Substitutions in an antibody Fv against an OmpR/PhoB-type domain

This site on an OmpR/PhoB-type domain-containing protein from Vibrionales poses a problem of mixed chemistry. Nonpolar side chains lie among serines, charged groups and exposed loop backbone, so a binder must cover the greasy patches while replacing the hydrogen bonds that polar groups otherwise make with water. All structures here, and all verdicts on whether binding rises, falls or holds, are computed rather than measured.

Target: MNTDSYPVIEGERLEQNEVLEVSGKVIELNTKLIRNLENGYVVGTMPLAYRKIILFMNRHRGQLFSVRQLKSIGWEGERVTNSSVIVAISEIRSILGDGLILTITGEGYVFQP

Starting Fv: VH: EVKLHQSGAELVNPGASVKISCKAPGYTFIDYLMEWVKQRPGHGLEWIGEINLKNGETNYNEKFKDKATFTADTSSNTAYMQLSSLTSDDSAVYYCAKDSFIYWGQGTTVTVSS VL: DIELTQSPSSMYASLGERVTITCKASQDVIFAVNWFQQKPGKSPKTLIYHYRKLADGVPSRFSGSGSGQDYSLIISSLEFEDMGIYYCLQGHIYPMTFGGGTKLELK

This is the structural model for those sequences.
Amino acid sequence: MNTDSYPVIEGERLEQNEVLEVSGKVIELNTKLIRNLENGYVVGTMPLAYRKIILFMNRHRGQLFSVRQLKSIGWEGERVTNSSVIVAISEIRSILGDGLILTITGEGYVFQP
Amino acid sequence: EVKLHQSGAELVNPGASVKISCKAPGYTFIDYLMEWVKQRPGHGLEWIGEINLKNGETNYNEKFKDKATFTADTSSNTAYMQLSSLTSDDSAVYYCAKDSFIYWGQGTTVTVSS
Amino acid sequence: DIELTQSPSSMYASLGERVTITCKASQDVIFAVNWFQQKPGKSPKTLIYHYRKLADGVPSRFSGSGSGQDYSLIISSLEFEDMGIYYCLQGHIYPMTFGGGTKLELK
Repeated sequence: MNTDSYPVIEGERLEQNEVLEVSGKVIELNTKLIRNLENGYVVGTMPLAYRKIILFMNRHRGQLFSVRQLKSIGWEGERVTNSSVIVAISEIRSILGDGLILTITGEGYVFQP
Repeated sequence: EVKLHQSGAELVNPGASVKISCKAPGYTFIDYLMEWVKQRPGHGLEWIGEINLKNGETNYNEKFKDKATFTADTSSNTAYMQLSSLTSDDSAVYYCAKDSFIYWGQGTTVTVSS
Repeated sequence: DIELTQSPSSMYASLGERVTITCKASQDVIFAVNWFQQKPGKSPKTLIYHYRKLADGVPSRFSGSGSGQDYSLIISSLEFEDMGIYYCLQGHIYPMTFGGGTKLELK
């Protein structure tokens, strides 16, 4: 399996136990459940693709990710639209707050907590 | 107010081609994608495809790959759609749309004469 | 291609009534759903994008909800100017596809 569009950047893969603690919430690759950091109660859900995107961006804080790169990170699918990434970022912002992901217009997105 | 401006209505002969333009404002949008949509009376809305105004990359609905050709003029922020080998089935209103279909053009009516 | 089934295909409703229009996708479209209103002779007008976000200038009586394969457009209290045809669109999987439309008429 060797393609130019391999879904992770240069062979990099998220750990199964990958975790992000931000904005008082816990996001884990293994579960769609989003929990309150202080009390552990479920406060929402996040699809796998979105968890992959935000956890991968968290590993590379400050790095610019293009829409194509984020599409590859979130999905393996050759049929997934570019606008799916835009929807993903919008939903991540709705869950985590507007101040964590910066849009670089025409170029992509940066995670900067 | 974001407004997309499309070229005017076309009355054309069967077998001819037509080129429709769609100009976006000069300021920056969320992305560079321009969408094209066909609407015939009684047939609803059909996605034709999209073009990236910055780099020219295209994605076509397979149904229209032999009918429609997209180009763009990056300097003028204008997308073009050429429809070839026109038949009566191509008589429709054609729309452009931008930013995940948030903004729509006013529509361009193409009428293929019998 | 992803098929979007809108329900109902047409309906009559009274002023002030709560109206719900549904859009069911043949597979998961992961929130990539828009809702449009179209009046005779006009281009579509976006009401809701990204399944729940209200477009600029759209009255707050409109809202959207859903997940996975099932999405809804809600008009909390119907007004006269809400007559028209409503469409959903999925923007997740190529080719992007529209629902067949819902014609909304006043009683």

Numbering runs sequentially along each chain. Antibody residues carry VH or VL, and unlabelled residues are the target's. The parent is the best design so far.

Step 1 is VH p.Tyr32Thr with VL p.His50Ile/p.Tyr51Asn/p.Gly91Gln. VH Tyr32 rests on Gly106, VL His50 covers Ile86 and Val87 and hydrogen-bonds to Ser90, VL Tyr51 meets Glu91, and the VL Gly91 backbone bonds to Thr81 and Ser83. Predicted binding is essentially unchanged, and the parent stays. VL Ile50 packs against the helix without the Ser90 bond and VL Gln91 lies against Ser83, while the other replacements largely disengage. Gains and losses may cancel.

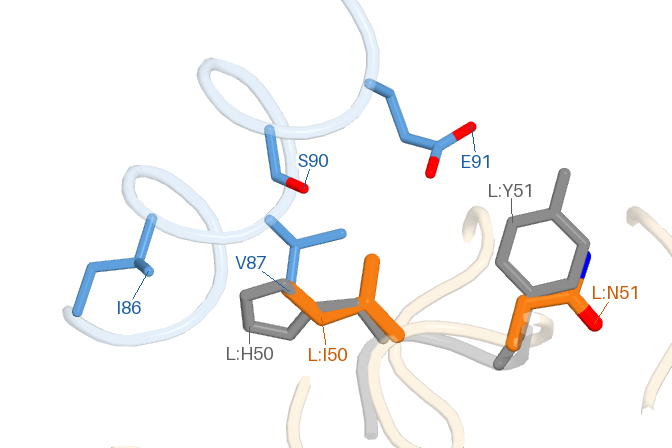
VL p.His50Ile/p.Tyr51Asn, with old side chains gray, new ones orange, and target Ile86, Val87, Ser90 and Glu91 blue. These views use one predicted model apiece and draw its polar contacts as dashes; the discussion ignores those that don't recur across predictions.

Step 2 is VH p.Asp31Gly/p.Ser100Gln. The CDR-H1 aspartate touches Ile86, and the CDR-H3 serine grazes Ser83. The calculation favors the pair, which enters the parent. VH Gln100 reaches Ser83 and Ile86, while VH positions 30 and 31 leave Ile86. The longer side chain may cover this helix better, though neither substitution is tested alone.

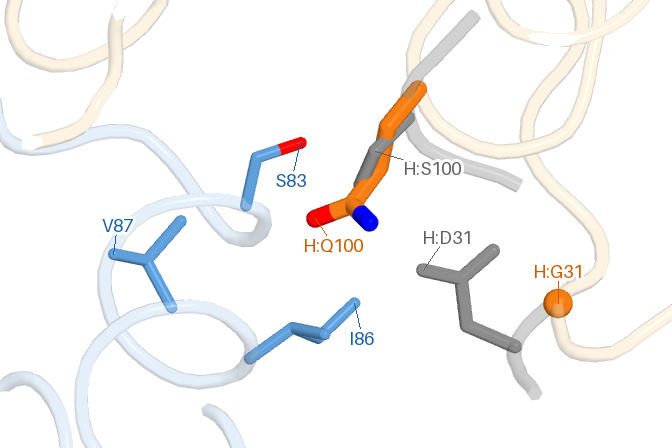
VH p.Asp31Gly/p.Ser100Gln beside Ser83, Ile86 and Val87.

Step 3, VH p.Gln100Ile, replaces that glutamine on Ser83 and Ile86. Predicted binding holds level, so glutamine remains. Isoleucine touches the same residues, suggesting that packing matters more here than the amide.

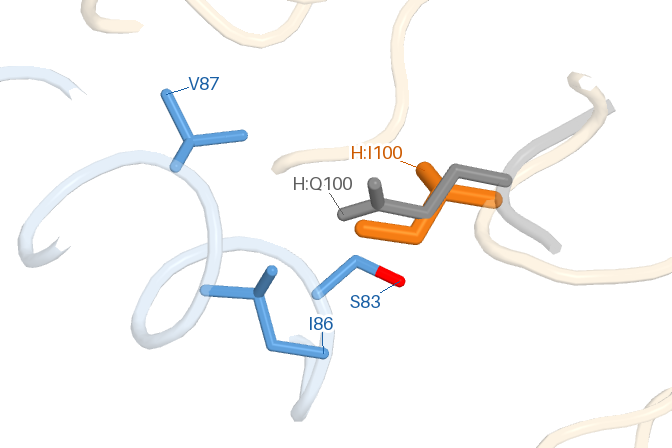
VH p.Gln100Ile beside Ser83, Ile86 and Val87.

Step 4, VL p.Lys53Leu, removes a CDR-L2 lysine that hydrogen-bonds to Ser90. The calculation shows no clear preference, and lysine stays. Leucine only brushes Ser90, while VL Phe31 gains contact with Glu91. The lost bond may be worth little in competition with water.

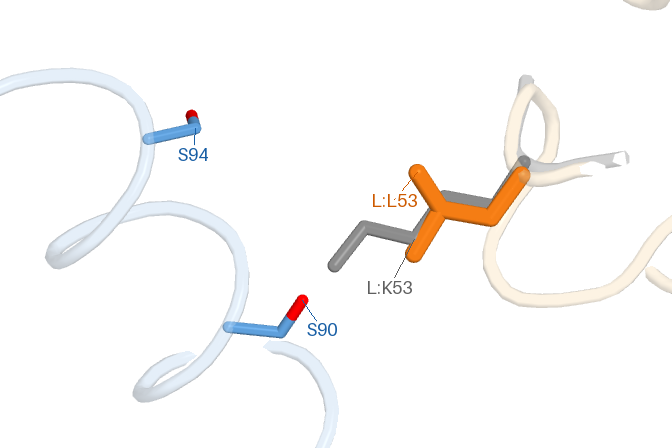
VL p.Lys53Leu near Ser90 and Ser94.

Step 5, VL p.Ile30Val, shortens a CDR-L1 residue lying against Pro47, Tyr50 and Trp75. Predicted binding is about the same, and the parent is kept. Valine retains only Tyr50, including the backbone hydrogen bond, and VL Tyr94 gains a bond to the Asn82 backbone. The lost packing seems either minor or compensated.

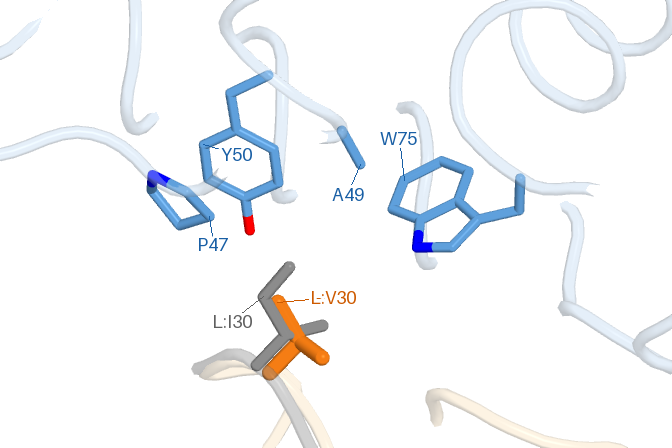
VL p.Ile30Val with Pro47, Ala49, Tyr50 and Trp75.

Step 6 combines VH p.Glu57Arg with VL p.Ile93Val/p.Tyr94Trp/p.Pro95Asn. VH Glu57 forms a salt bridge with Arg68. In CDR-L3, VL Ile93 touches Val80, VL Tyr94 lies along Arg79 to Thr81, and VL Pro95 grazes Arg79. A large predicted loss follows, and the set is dropped. The variant cannot be placed reliably on the target. Repulsion from Arg68 and a loop loosened without its proline are both plausible causes.

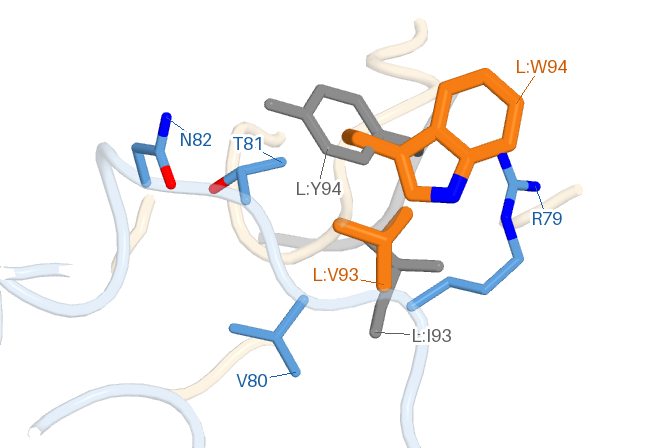
VL p.Ile93Val/p.Tyr94Trp, overlaid on the parent's pose, with Arg79 to Asn82.

Step 7, VL p.Gly91Ile, adds a side chain where CDR-L3 offers only a backbone bond to Thr81. Predicted binding is improved, and this becomes the parent. Isoleucine keeps the bond and packs against Ser83. Elsewhere, VH Ile30 reaches Thr103 and Tyr109, and VL Phe31 meets Glu91. Filling unused space probably helps. Glutamine also reaches Ser83 in step 1, where the accompanying substitutions could mask a benefit.

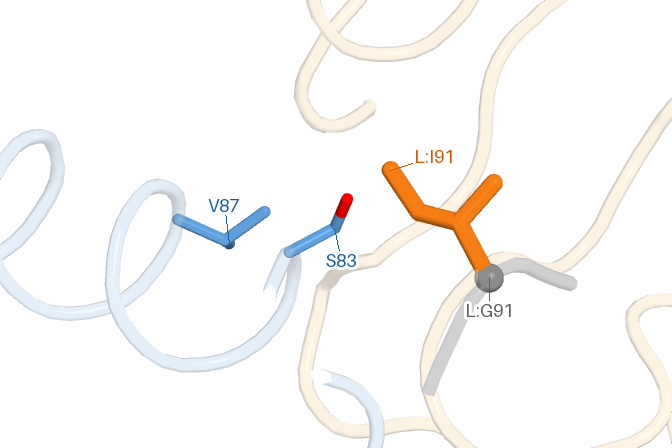
VL p.Gly91Ile beside Ser83 and Val87.

Step 8 joins VH p.Tyr32Asp/p.Gln100Ile to VL p.His92Phe/p.Ile93Ser. The VH residues touch Gly106, Ser83 and Ile86. VL His92 sits against Trp75 and Val80 and hydrogen-bonds to Ser84, while VL Ile93 contacts Arg79 and Val80. The calculation strongly disfavors the set. VL Phe92 lacks the side-chain bond, VL Ser93 and VH Asp32 hardly reach the target, and VH Ile100 keeps only Ile86. This step alone cannot apportion the damage.

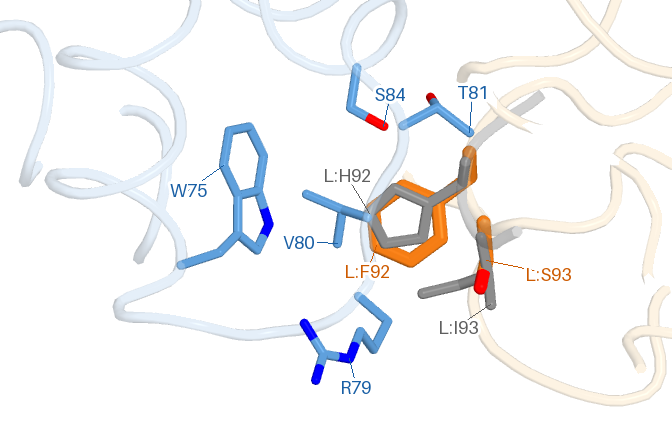
VL p.His92Phe/p.Ile93Ser with Trp75, Arg79, Val80 and Ser84.

Step 9 makes VL p.His92Phe alone, at the histidine between Trp75, Val80 and Ser84. Predicted binding is again sharply reduced, so histidine stays. Phenylalanine preserves the packing and the backbone bonds to Thr81 and Ser84, but its ring cannot bond to the serine, and some CDR-H1 and CDR-L1 contacts lapse. Covering a hydroxyl without giving it a partner is the likely cost, and this substitution could suffice to explain step 8.

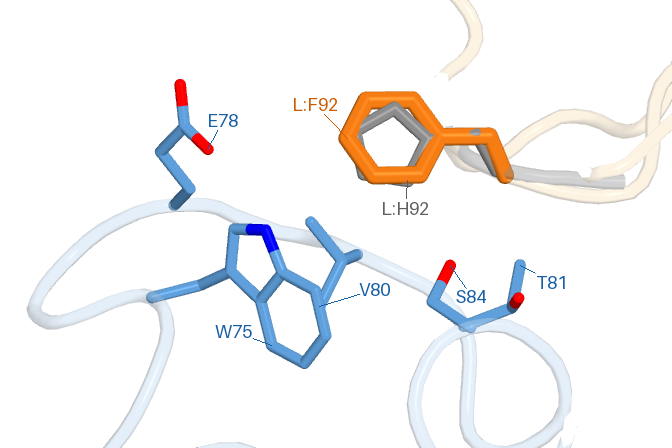
VL p.His92Phe with Trp75, Val80, Thr81 and Ser84.

Step 10, VL p.Phe31Thr, replaces a ring spanning Pro47, Tyr50 and Glu91. The result is a predicted loss, and the ring is retained. Threonine hydrogen-bonds to Tyr50 but gives up that packing, and VL Arg52 loses its bond to Ser94. A small polar contact apparently cannot replace broad aromatic coverage.

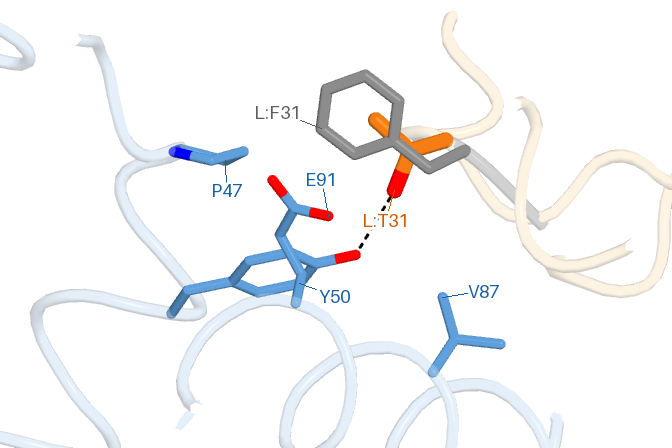
VL p.Phe31Thr among Pro47, Tyr50, Val87 and Glu91.

Step 11, VL p.Tyr51Glu, changes a CDR-L2 tyrosine that now only skims Glu91. It is disfavored by the calculation and discarded. Glutamate finds no lasting contact, VH Ile30 leaves Thr103 and Tyr109, and VH Lys54 loses its bond to the Gly106 backbone. Repulsion between neighboring carboxylates may shift the Fv.

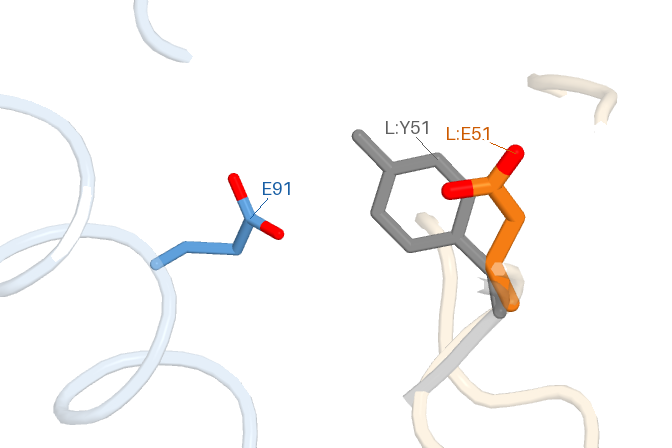
VL p.Tyr51Glu near Glu91.

Step 12 is VL p.Ile93Lys/p.Met96Lys. The isoleucine rests on Arg79 and Val80, the methionine on Thr81. Predicted binding falls steeply, and the parent stands. Although VL Lys93 forms a salt bridge with Glu78 and VL Lys96 bonds to Ser83, VL Tyr94 loses its backbone pairing with Arg79 and VL Ala32 leaves Val87. The new polar contacts probably fail to repay the disturbed loop and the cost of stripping water from lysine.

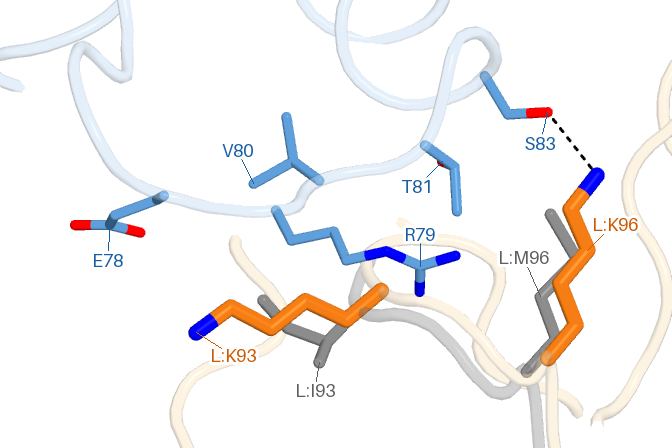
VL p.Ile93Lys/p.Met96Lys with Glu78 to Thr81 and Ser83.

Step 13, VL p.Tyr94Gln, replaces a side chain that covers Val80 and Thr81 and bonds to the Asn82 backbone. Predicted binding is reduced, so tyrosine remains. Glutamine keeps the backbone pairing with Arg79 and also bonds to it through its side chain, but loses Val80 and Asn82. Tyrosine's ring and distant hydroxyl seem better matched to this loop.

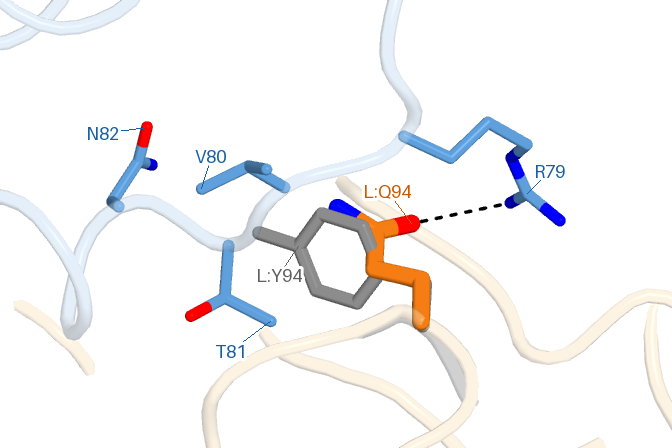
VL p.Tyr94Gln along Arg79 to Asn82.

Step 14 is VL p.His50Asn/p.Lys53Asn/p.Ile91Asn/p.His92Leu. VL His50 and VL Lys53 bond to Ser90, VL Ile91 covers Ser83, and VL His92 bonds to Ser84. The predicted loss is large, and none is kept. No dependable model of the complex emerges. Removing VL His92 is a reasonable suspect given step 9, but the others may contribute.

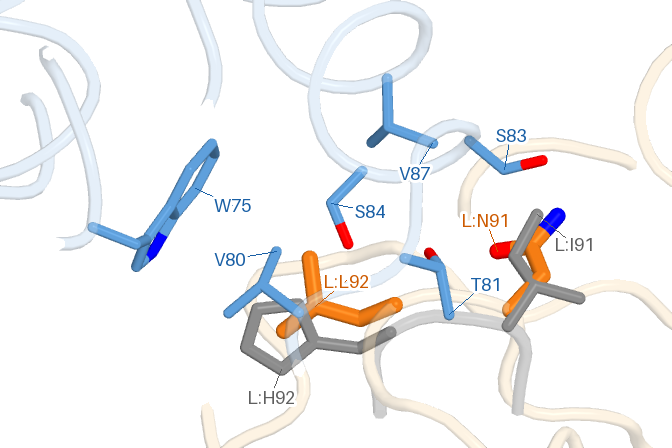
VL p.Ile91Asn/p.His92Leu, overlaid on the parent's pose, with Trp75, Val80, Ser83 and Ser84.

Step 15 combines VH p.Tyr32Asp/p.Asn55Asp with VL p.Ile30Met/p.Tyr51His. VH Tyr32 touches Gly106, VH Asn55 has no stable partner, VL Ile30 meets Pro47 and Tyr50, and VL Tyr51 skims Glu91. The set yields a predicted gain and is carried forward. VL His51 hydrogen-bonds to Glu91, VL Met30 keeps the isoleucine's contacts, and the aspartates make little or no contact. The new bond is an attractive explanation, though it is not isolated.

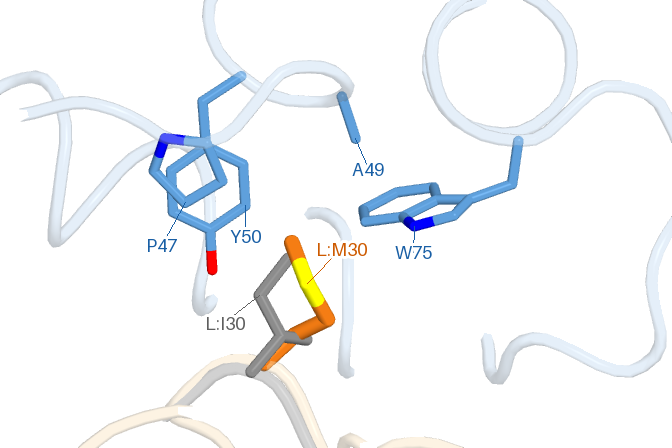
VL p.Ile30Met with Pro47, Ala49, Tyr50 and Trp75.

Step 16, VH p.Asp32Tyr with VL p.His51Tyr, reverts the aspartate grazing Gly106 and the histidine bonded to Glu91. The calculation disfavors the reversion, and the parent stays. Packing on Gly106 returns, but Glu91 loses both the bond and its contact with VL Phe31. At least one of the reverted residues therefore appears useful, with the contacts pointing toward histidine.

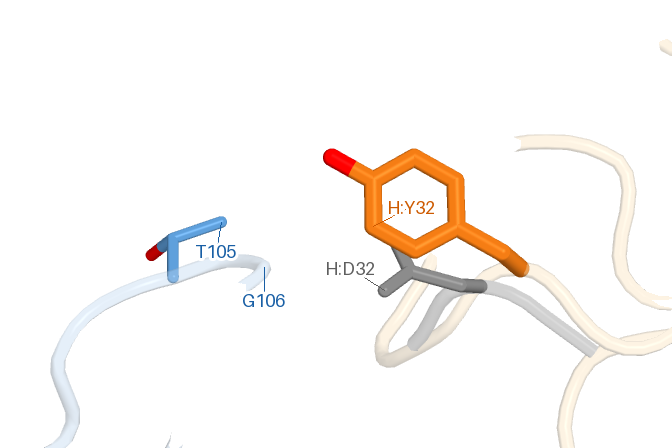
VH p.Asp32Tyr beside Thr105 and Gly106.

Step 17 is VL p.His51Arg/p.Tyr94Glu, changing that partner of Glu91 and the tyrosine on Val80, Thr81 and Asn82. Predicted binding is reduced, and neither is adopted. Arginine forms a salt bridge with Glu91, but glutamate loses Val80 and Asn82, VL Ile93 leaves Val80, and VL His92 loses a backbone bond to Thr81. As in step 13, removing the tyrosine probably costs, here perhaps hiding any benefit from arginine.

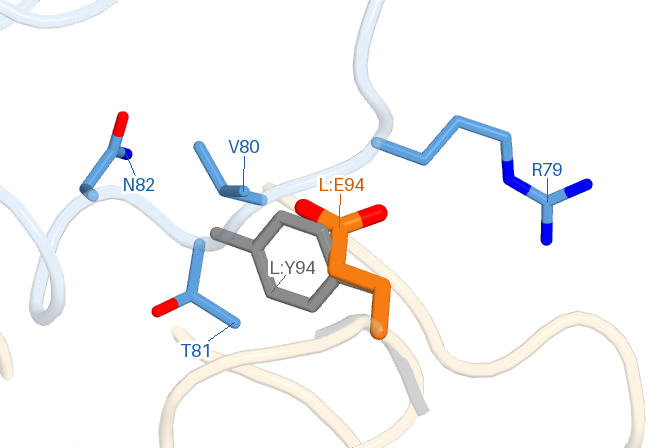
VL p.Tyr94Glu along Arg79 to Asn82.

The best design is that of step 15, with a large predicted gain over the start. It carries VH p.Asp31Gly/p.Tyr32Asp/p.Asn55Asp/p.Ser100Gln and VL p.Ile30Met/p.Tyr51His/p.Gly91Ile, and its interface is modelled with confidence.

Final Fv: VH: EVKLHQSGAELVNPGASVKISCKAPGYTFIGDLMEWVKQRPGHGLEWIGEINLKDGETNYNEKFKDKATFTADTSSNTAYMQLSSLTSDDSAVYYCAKDQFIYWGQGTTVTVSS VL: DIELTQSPSSMYASLGERVTITCKASQDVMFAVNWFQQKPGKSPKTLIYHHRKLADGVPSRFSGSGSGQDYSLIISSLEFEDMGIYYCLQIHIYPMTFGGGTKLELK

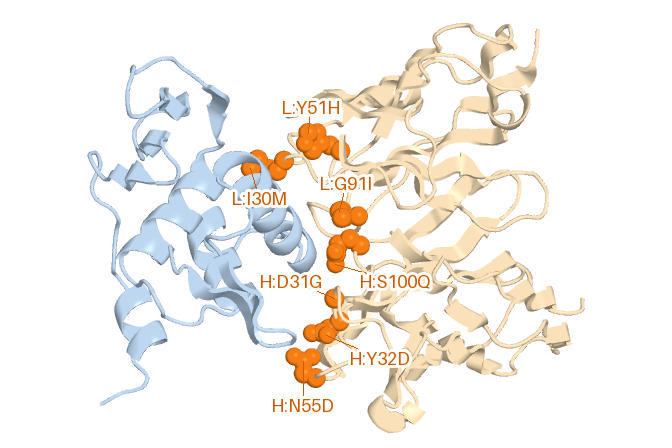
The final complex, with the target pale blue, the Fv pale orange, and side chains that differ from the start as orange spheres.

The predictions favor an interface carried mainly by VL, with CDR-L3 paired to the backbone of Arg79 and Thr81. They prefer rings that both pack and hydrogen-bond there: VL His92 toward Ser84, and VL Tyr94 across Val80 to Asn82. They also favor isoleucine over glycine at VL 91, an aromatic ring at VL 31 over Pro47 and Tyr50, and probably a hydrogen-bond donor at VL 51 facing Glu91. VH 100 accepts glutamine or isoleucine against Ile86, and VL 30 tolerates several nonpolar side chains. The salt bridges from VH Glu57 to Arg68 and VL Arg52 to Glu91 persist, though neither is tested alone.

The calculations argue against a purely nonpolar residue at VL 92, an acid at VL 51, smaller polar replacements for the rings at VL 31 and VL 94, and lysines together at VL 93 and VL 96. In these models, a new hydrogen bond or salt bridge does not make up for losing that aromatic packing or the loop's backbone pairing.